# Shaping a minibinder for a PilZ domain-containing protein

The surface this binder covers is a stretch of β-strands and adjoining loops on a PilZ domain-containing protein from Nitrospirota. It mixes small nonpolar side chains with charged ones. Every structure and outcome here is computed, and none rests on a binding measurement.

Target sequence: MKLRYCTRVDTRLPVVFAGESFVGEGTVLNLSVPGCAITSKKAVRSGSYLELKVLFPDQTPPLSVGLARVRWCQGRYFGVEFIRMPGTDQVRLGRLIRNPVVEKPGVSRAIQ

Starting binder, 77 residues: QKKKFYLKKKIVFLLIYAFIYDPKEGKEEKKELEELLKNLPDKKFVKEFKEFAKKMKKARGKEAQKLFSEFIEKVNQ

Predicted structure:
């Protein structure tokens, strides 16, 4: 299912997500104000709730989503709606969507 | 059971700030992580975390990402 009324930015950003009884990792494939599409080896169920952190390749703080709902699942792909997000993260997300700089495919910054 | 997994989830998310996002900016997260581990009743998990943290200190780039992914799989077990 697509969010037809919202600008979406194609991207490849790492994401860590957690449900009630699991943690998963994956890649954000597109991002919009109301949500994102994710590919992951970790299966999730439509209608379930997740917490997410989307990671950036520089020292930019992760985008924190305190509550998201899985809206659809198809194979290794699923889409989420963002339900609760801190205000600073909402502002940052809006800026990313309005001024899309091509994000490099994500590798989490490793501690050296 | 749910509270046990909640604590493991919190540990994973603190790790993102302490080791992956920015080790200098993650000082408070590291302190919170240490306090949480000190009081965690699951001692097997604490041992596994300490082994993971030791390896992460030396790991760079793809190896650090691989170690994080392996740790996540253990959290789910």
């Amino acid at each position: 299912m697509k969010l037809r009324y919202c600008t979406r930015v194609d991207t490849r950003l790492p994401v860590v997500f957690a449900g009630e009884s699991f943690v998963g990792e994956g890649t954000v494939l597109n991002l919009s104000v109301p949500g994102c599409a994710i590919t992951s080896k970790k299966a999730v169920r439509s209608g379930s709730y997740l917490e997410l952190k989307v990671l950036f390749p520089d020292q930019t703080p992760p985008l924190s989503v305190g509550l998201a709902r899985v809206r659809w699942c198809q194979g290794r792909y699923f889409g989420v709606e963002f339900i609760r997000m801190p205000g600073t993260d909402q502002v940052r997300l809006g800026r990313l969507i309005r001024n899309p700089v091509v994000e490099k495919p994500g590798v989490s910054r490793a501690i050296q | 059971q749910k509270k046990k997994f909640y604590l493991k989830k919190k540990i994973v998310f603190l790790l993102i700030y302490a080791f992956i996002y920015d080790p200098k900016e993650g000082k408070e997260e590291k302190k919170e992580l240490e306090e949480l581990l000190k009081n965690l009743p699951d001692k097997k998990f604490v041992k596994e975390f300490k082994e993971f943290a030791k390896k992460m200190k030396k790991a760079r780039g793809k190896e650090a990402q691989k170690l994080f992914s392996e740790f996540i799989e253990k959290v789910n077990q």

At the start, the binder's helix 1 lays F5 against the target's E20–V23 segment and F13 across target V16, A18, E51 and K53. Binder K9 forms a salt bridge with target E51, while binder I16, Y17 and Y21 continue toward the target's Q59–P62 loop. From helix 4, binder F68, S69, I72 and N76 meet target V16, E25, V23 and F22.

Each round mutates the parent sequence, meaning the best binder so far. Mutations always refer to the binder, and they carry forward only when the variant becomes the new parent.

## The rim of the interface

Q: Round 1 makes A18H in helix 1. Is this variant predicted to improve on the parent sequence?

A: No, the two are roughly equal, and the parent stays. Neither alanine nor histidine makes lasting contact with the target. Binder Y21 loses its hydrogen bond to the backbone of target Q59, at no evident cost.

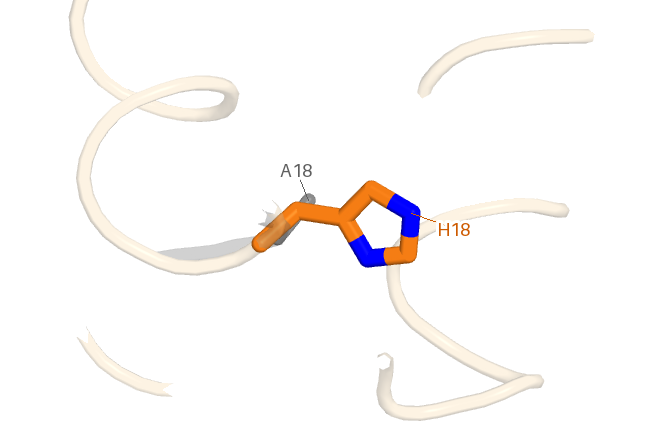
A18H has no target residue near enough to draw; close-ups show the old side chain in gray, the new one in orange and target residues in blue. The close-ups each come from a single predicted structure, whose polar contacts are dashed; the description keeps to bonds found in a majority of the models.

Q: Round 2 makes E25K in a loop. What is the predicted verdict for binding?

A: Favourable; modelled binding goes up, and E25K joins the parent sequence. Neither side chain holds on to the target, and binder Y21 again loses its hydrogen bond to target Q59. The charge reversal might act at a distance or on the binder's own fold, but the contacts do not explain the gain.

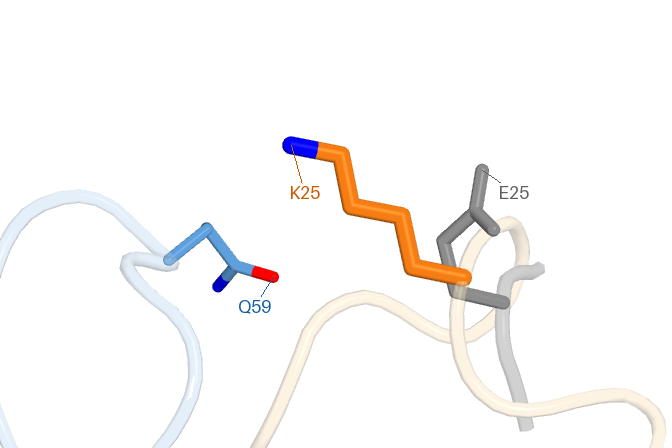
E25K with target Q59.

Q: Round 3 pairs I20G in helix 1 with L40M in a loop. Is the variant predicted to be a weaker or stronger partner?

A: Stronger, it appears, and both mutations carry forward. Binder I20 only grazes target L55, and glycine gives up even that. Binder position 40 stays off the target either way. No new contact accounts for the gain, and neither mutation can be credited alone.

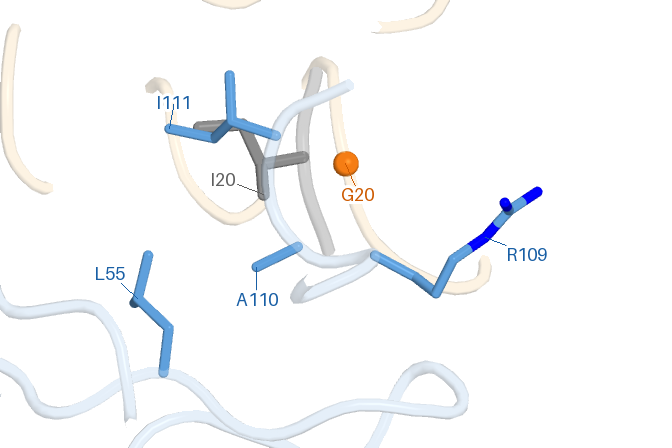
I20G with target L55, R109, A110 and I111.

## The contact face of helix 1 and its neighbours

Q: Round 4 combines K2F, F13Y, Y21V and A64D. Do the predictions put this variant ahead of the parent sequence?

A: No, it is a step backward. Binder F13 lies across target V16, F17, A18, E51 and K53. Tyrosine keeps K53 and hydrogen-bonds to E51, but leaves the nonpolar residues. Binder V21 only brushes the loop that Y21 rests on, F2 drops a faint contact with target E20, and position 64 remains uninvolved.

New contacts from binder Q65 to target E25 and binder V75 to target V23 do not rescue the variant. Lost nonpolar packing is a plausible cause, though the mutations are not separated.

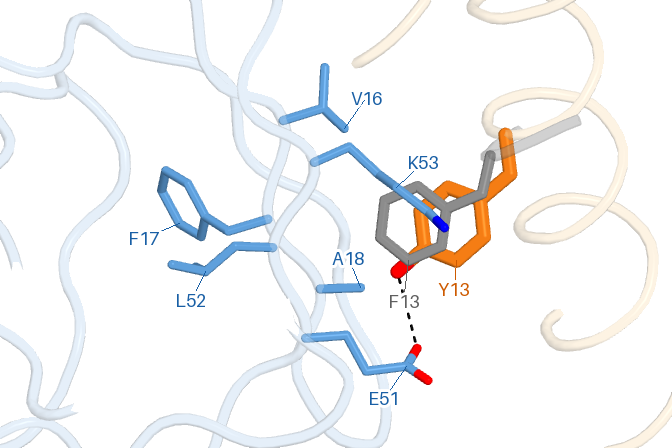
F13Y with target V16, F17, A18, E51, L52 and K53.

Q: Round 5 makes F13K alone. What verdict does it earn for predicted binding?

A: Very unfavourable; expected binding falls sharply. The binder can no longer be placed reliably on the target. Lysine puts a positive charge where the phenyl ring covers target V16 and A18, close to the target's own K53. The likely lesson is that this site needs a nonpolar occupant.

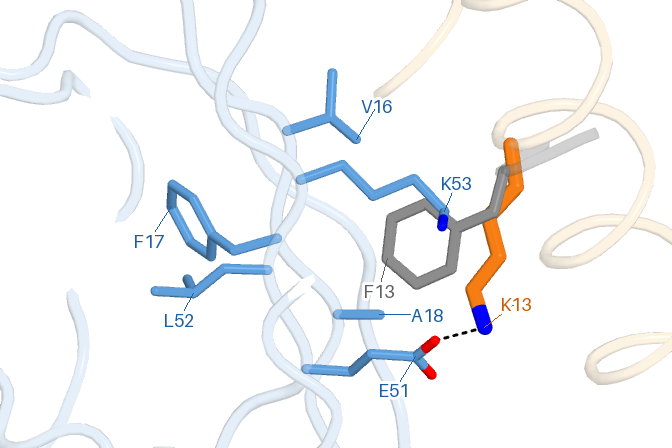
F13K with target V16, F17, A18, E51, L52 and K53.

Q: Round 6 combines F13E, I16M, Y21F and G61L. Is the modelled variant a weaker or stronger partner?

A: Far weaker, it appears, with no dependable binding arrangement. In the parent, binder I16 rests against target V16, K53, L55 and P62, binder Y21 lies along the Q59–P62 loop, and binder G61 skims target Q112. Glutamate at binder position 13 would bring a charge onto the nonpolar patch, beside target E51. That fits the lysine result, but the other mutations may contribute.

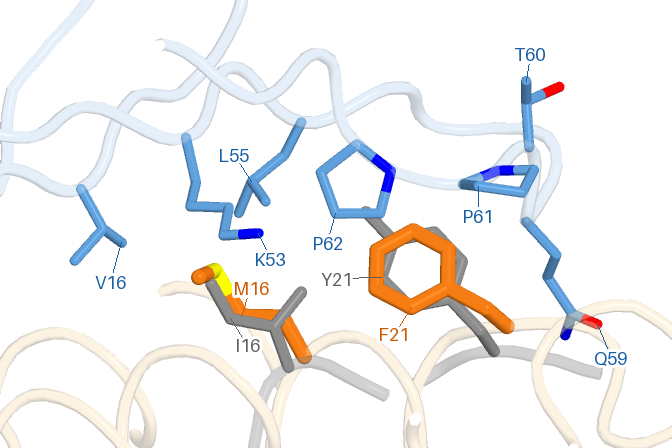
I16M and Y21F with target V16, K53, L55 and the Q59–P62 loop.

Q: Round 7 combines F5W, F13W, F68V and I72P. Is an improvement on the parent sequence predicted?

A: No, a large step backward. Binder W13 keeps the phenylalanine's partners and hydrogen-bonds to target E51, while binder W5 bonds to the backbone of target E20.

Helix 4 fares less well. Binder V68 no longer reaches target V16, and binder P72 keeps target V23 but leaves target E25. That glutamate also loses its hydrogen bond from binder S69 and ends up near the like charge of binder E73. Proline tends to disrupt helices, so damage here may outweigh the added bonds.

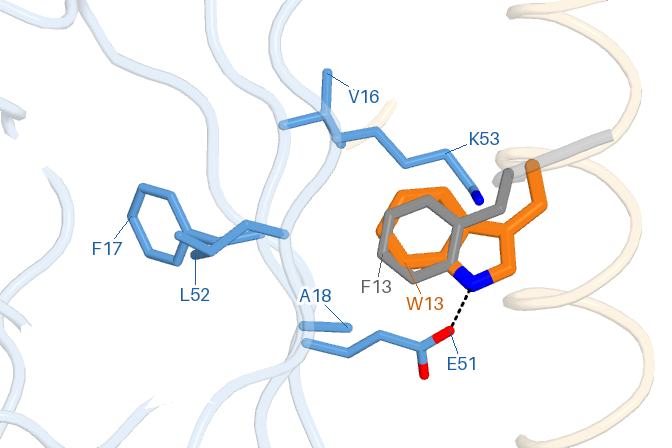
F13W with target V16, F17, A18, E51, L52 and K53.

Q: Round 8 combines F5V, F13W, Y17F and D22E. What is the computed verdict for binding?

A: Strongly unfavourable; predicted binding drops a long way. Binder F5 spans target E20–V23, whereas valine reaches only S21. Binder Y17 leans on target K53 and P62, but phenylalanine merely grazes K53. Binder W13 again keeps the central contacts and bonds to target E51.

The binder shifts on the target. Its E22 gains packing and a backbone hydrogen bond with target Q59, while its Y21 leaves target Q59 and T60. Binder K9 and I72 pick up target V23 and G24, respectively. These gains apparently fail to replace the lost aromatic coverage.

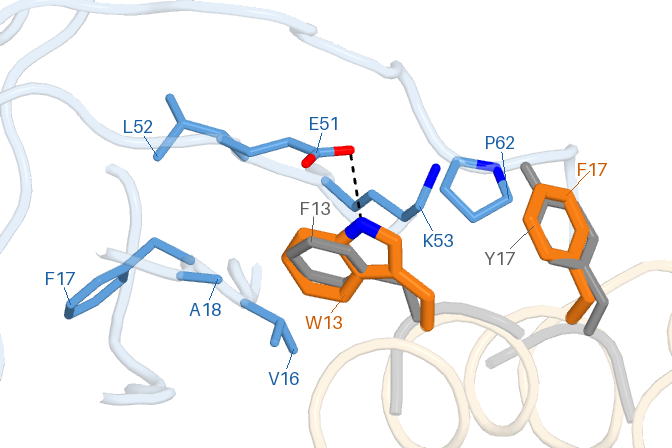
F13W and Y17F with target V16, F17, A18, E51, L52, K53 and P62.

Q: Round 9 combines I16L, D22A, R60D and F68V. Should we expect a weaker or stronger partner?

A: Much weaker, by prediction. Leucine at binder position 16 keeps target V16 but loses K53, L55 and P62, so a side chain of the same size need not fit the same way. Binder V68 again falls short of target V16. Binder A22 drops a light touch on target Q59, position 60 stays clear, and I72 gains target G24. Thinner packing around target V16 may explain the decline.

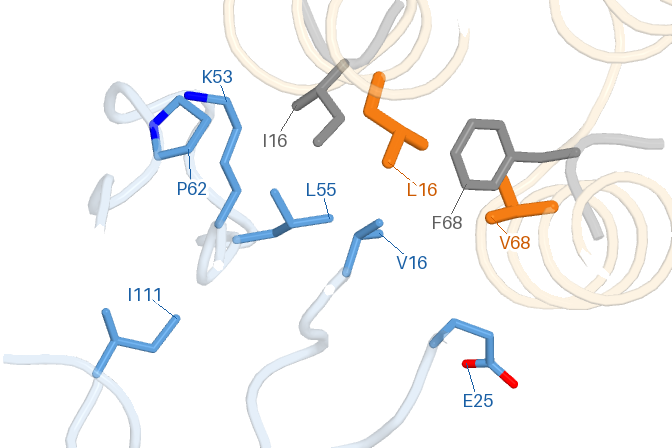
I16L and F68V with target V16, E25, K53, L55, P62 and I111.

Q: Round 10 pairs F5E with Y21L. Is this predicted to improve on the parent sequence?

A: No, it falls far behind, and the model finds no trustworthy placement. Both mutations remove rings, one from the target's E20–V23 segment and one from its Q59–P62 loop. Glutamate is a poor cover for target F22 and V23 and could repel target E20, although its effect is not isolated from the leucine's.

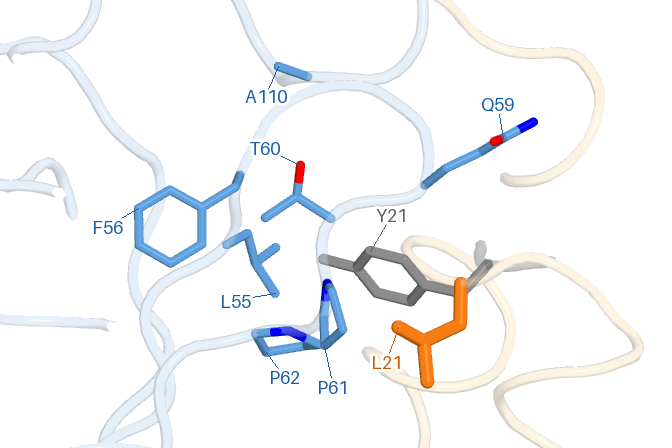
Y21L with target L55, F56, the Q59–P62 loop and A110.

Q: Round 11 pairs F5Y with I16G. What verdict do the binding predictions give?

A: Very unfavourable; modelled binding goes well down. Binder Y5 keeps the phenylalanine's contacts and adds hydrogen bonds to the backbone of target G19 and F22. Binder I72 and V75 also gain target G24 and V23, respectively. Glycine, however, abandons target V16, K53, L55 and P62 and may loosen helix 1, making it the likelier cause.

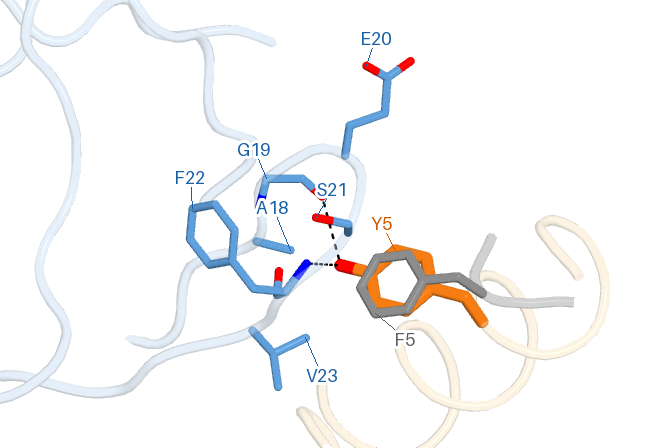
F5Y with target A18 through V23.

## The binder's body and the edge near the target's loop

Q: Round 12 makes F49V in helix 3. Is the predicted partner weaker or stronger?

A: Apparently neither, so the parent stays. Binder position 49 has no lasting target contact with either residue. Elsewhere, binder I16 leaves target L55 and binder Y21 leaves target Q59 and T60, which suggests that these outer contacts have some slack.

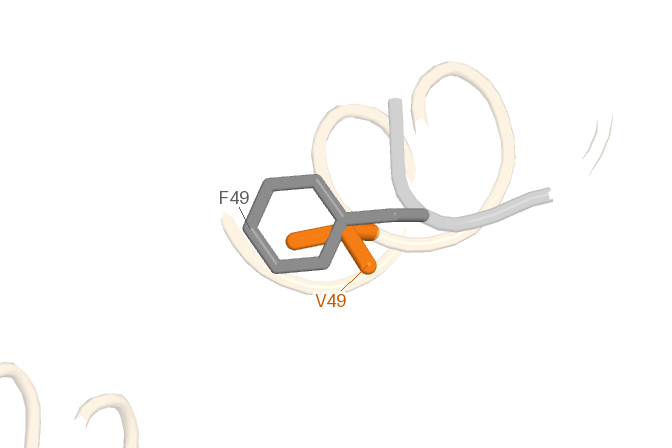
F49V, with no target residue close enough to show.

Q: Round 13 makes A18I in helix 1. Do the predictions favour it over the parent sequence?

A: Yes, an improvement, and A18I carries forward. Like alanine, isoleucine stays off the target, and binder F13 even loses its contact with target F17. The contacts offer no explanation. Since histidine here makes no difference, a more nonpolar side chain may help the binder's own packing.

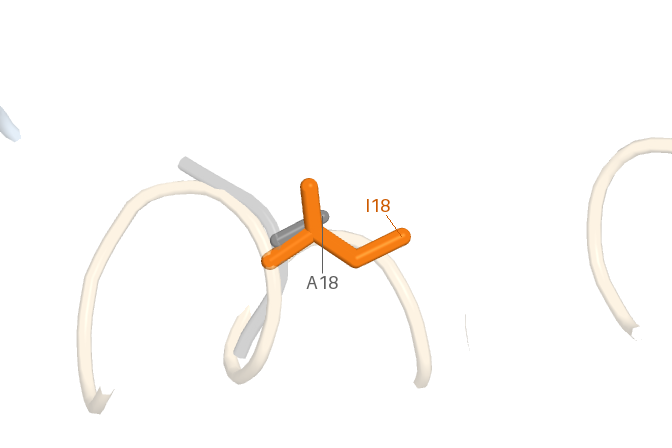
A18I, with no target residue within drawing range.

Q: Round 14 makes F19K in helix 1. What is the verdict for expected binding?

A: Unfavourable; predicted binding goes down. Binder F19 only skims target Q112, and lysine makes no lasting contact. Binder Y17 leaves target K53, while binder F13 regains target F17 and binder F68 picks up target E25. This mixed exchange gives no clear cause, though the ring may help support helix 1.

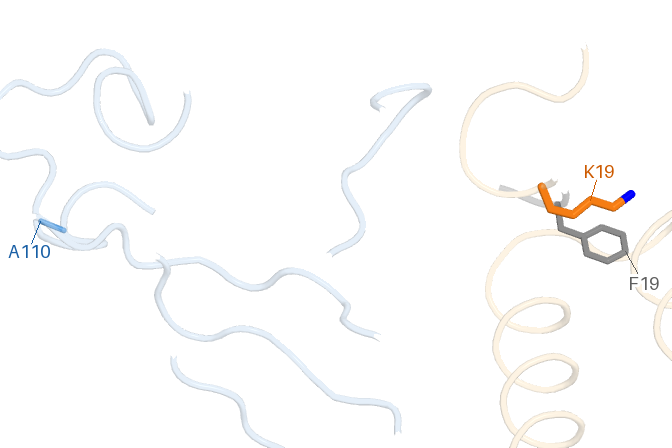
F19K with target A110.

Q: Round 15 combines I16V, Y21V, E28K and L36T. Is the variant computed to be a weaker or stronger partner?

A: Stronger, it appears, and all four mutations enter the parent sequence. Valine at binder position 16 keeps the isoleucine's current partners, target V16, K53 and L55. Both residues branch at the β-carbon, which may preserve a fit that leucine and glycine lack.

Binder V21 keeps only target P61 from the tyrosine's broad loop contact, so that ring seems dispensable. Binder F13 regains target F17, and binder Y17 leaves target K53. Positions 28 and 36, in the binder's helix 2, stay off the target. No single mutation can claim the gain.

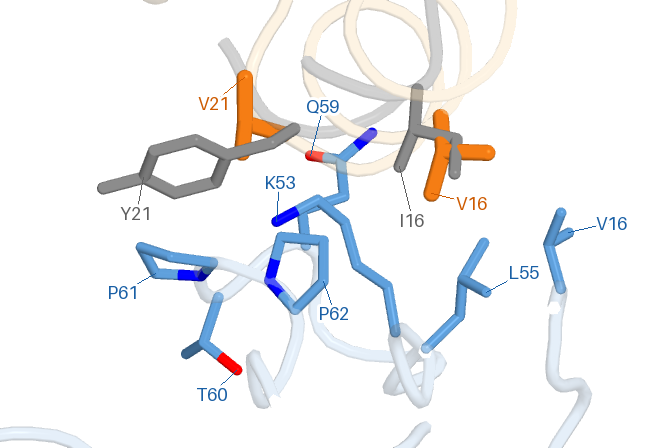
I16V and Y21V with target V16, K53, L55 and the Q59–P62 loop.

## Where helices 1 and 4 meet the target's strands

Q: Round 16 makes F5W alone. Is it predicted to improve on the parent sequence?

A: No, a step backward. Tryptophan covers the same target E20–V23 segment as phenylalanine and adds a hydrogen bond to the E20 backbone. The contacts alone do not explain the loss, but the larger ring may sit less comfortably. An extra hydrogen bond is no guarantee of a better design.

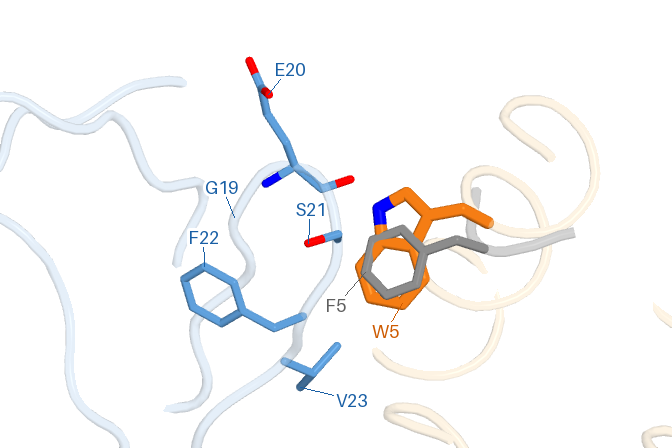
F5W with target G19 through V23.

Q: Round 17 pairs F13H with S69N. How is binding predicted to fare?

A: Very unfavourably; computed binding goes far down. Binder H13 keeps only target K53, leaving V16, F17, A18 and E51, and binder F5 slips off target V23. Binder N69 still hydrogen-bonds to target E25 and also presses against it. Binder Q65, I72 and V75 gain target E25, G24 and V23, respectively, yet do not compensate. The smaller, polar histidine ring probably covers the central patch poorly.

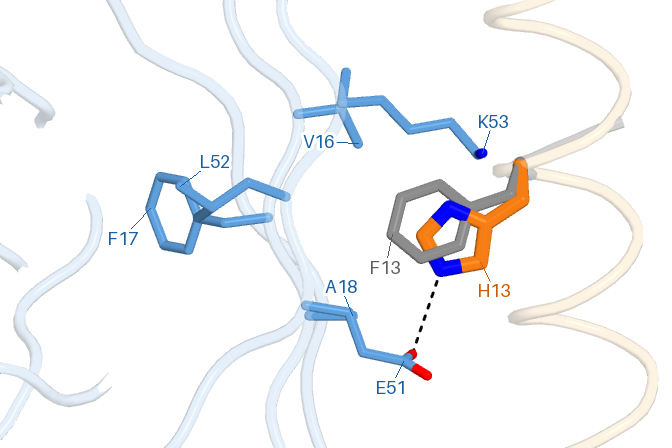
F13H with target V16, F17, A18, E51, L52 and K53.

Q: Round 18 makes S69N alone, in helix 4. Does the model suggest a weaker or stronger partner?

A: Weaker, it appears. Serine hydrogen-bonds to target E25, whereas asparagine here only rests against it. With the bond present, round 17 still does worse, which points to F13H as an added cost there. The short serine may simply fit this spot better.

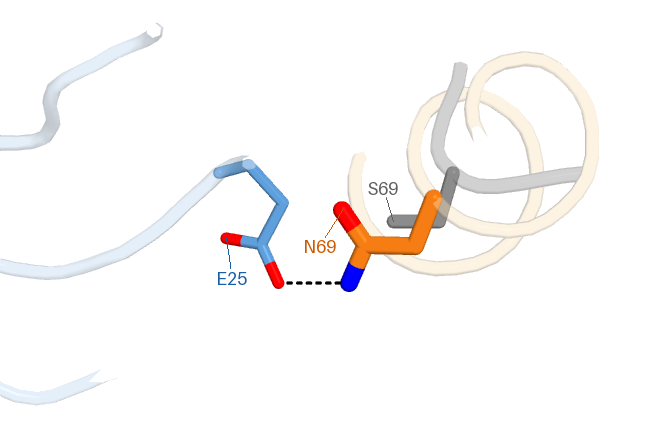
S69N with target E25.

Q: Round 19 makes F13M. Is the variant predicted to improve on the parent sequence?

A: No, they are roughly equal, and F13 stays. Methionine reaches the same target residues, V16, F17, A18, E51 and K53, although binder N76 loses its packing against target F22. Nonpolar coverage seems to matter more here than an aromatic ring.

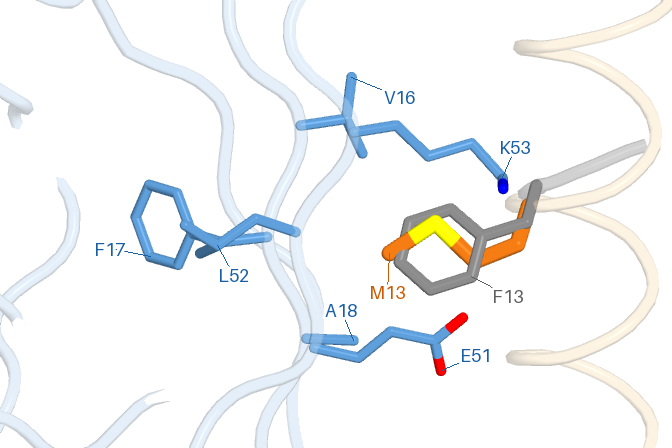
F13M with target V16, F17, A18, E51, L52 and K53.

## The whole interface

The best design overall comes from round 15 and carries I16V, A18I, I20G, Y21V, E25K, E28K, L36T and L40M. It is predicted to bind far better than the start, with a confidently modelled interface.

Final binder: QKKKFYLKKKIVFLLVYIFGVDPKKGKKEKKELEETLKNMPDKKFVKEFKEFAKKMKKARGKEAQKLFSEFIEKVNQ

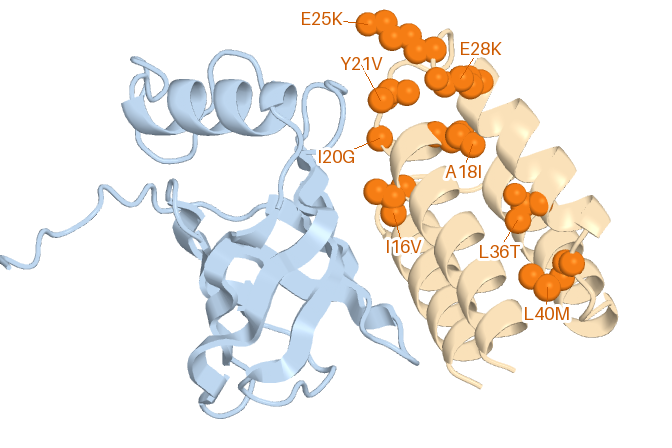
The final complex, with the target in pale blue, the binder in pale orange and side chains that differ from the start as orange spheres.

The predictions favour a nonpolar centre on helix 1. Binder position 13 suits phenylalanine or methionine, spread over target V16–A18, E51 and K53. Position 5 does best with phenylalanine against target E20–V23, and position 16 with valine or isoleucine against target V16, K53 and L55. Binder K9 keeps its salt bridge to target E51, though no round tests it. At the edge, binder Y17 meets target P62, and valine suffices at position 21 against target P61.

On helix 4, the favoured design keeps F68 on target V16, a small hydrogen-bonding S69 at target E25, I72 on target V23, and N76 against target F22 and bonded to the V23 backbone. Away from the interface, K25 and I18 each improve the prediction for reasons the contacts leave open.

The predictions argue against charged or polar residues at binder position 13, tryptophan at 5, lysine at 19 and asparagine at 69. On evidence from combined mutations only, they also disfavour a small or acidic residue at 5, glycine or leucine at 16, valine at 68 and proline at 72. Throughout, they favour keeping the nonpolar fit over trading it for extra hydrogen bonds.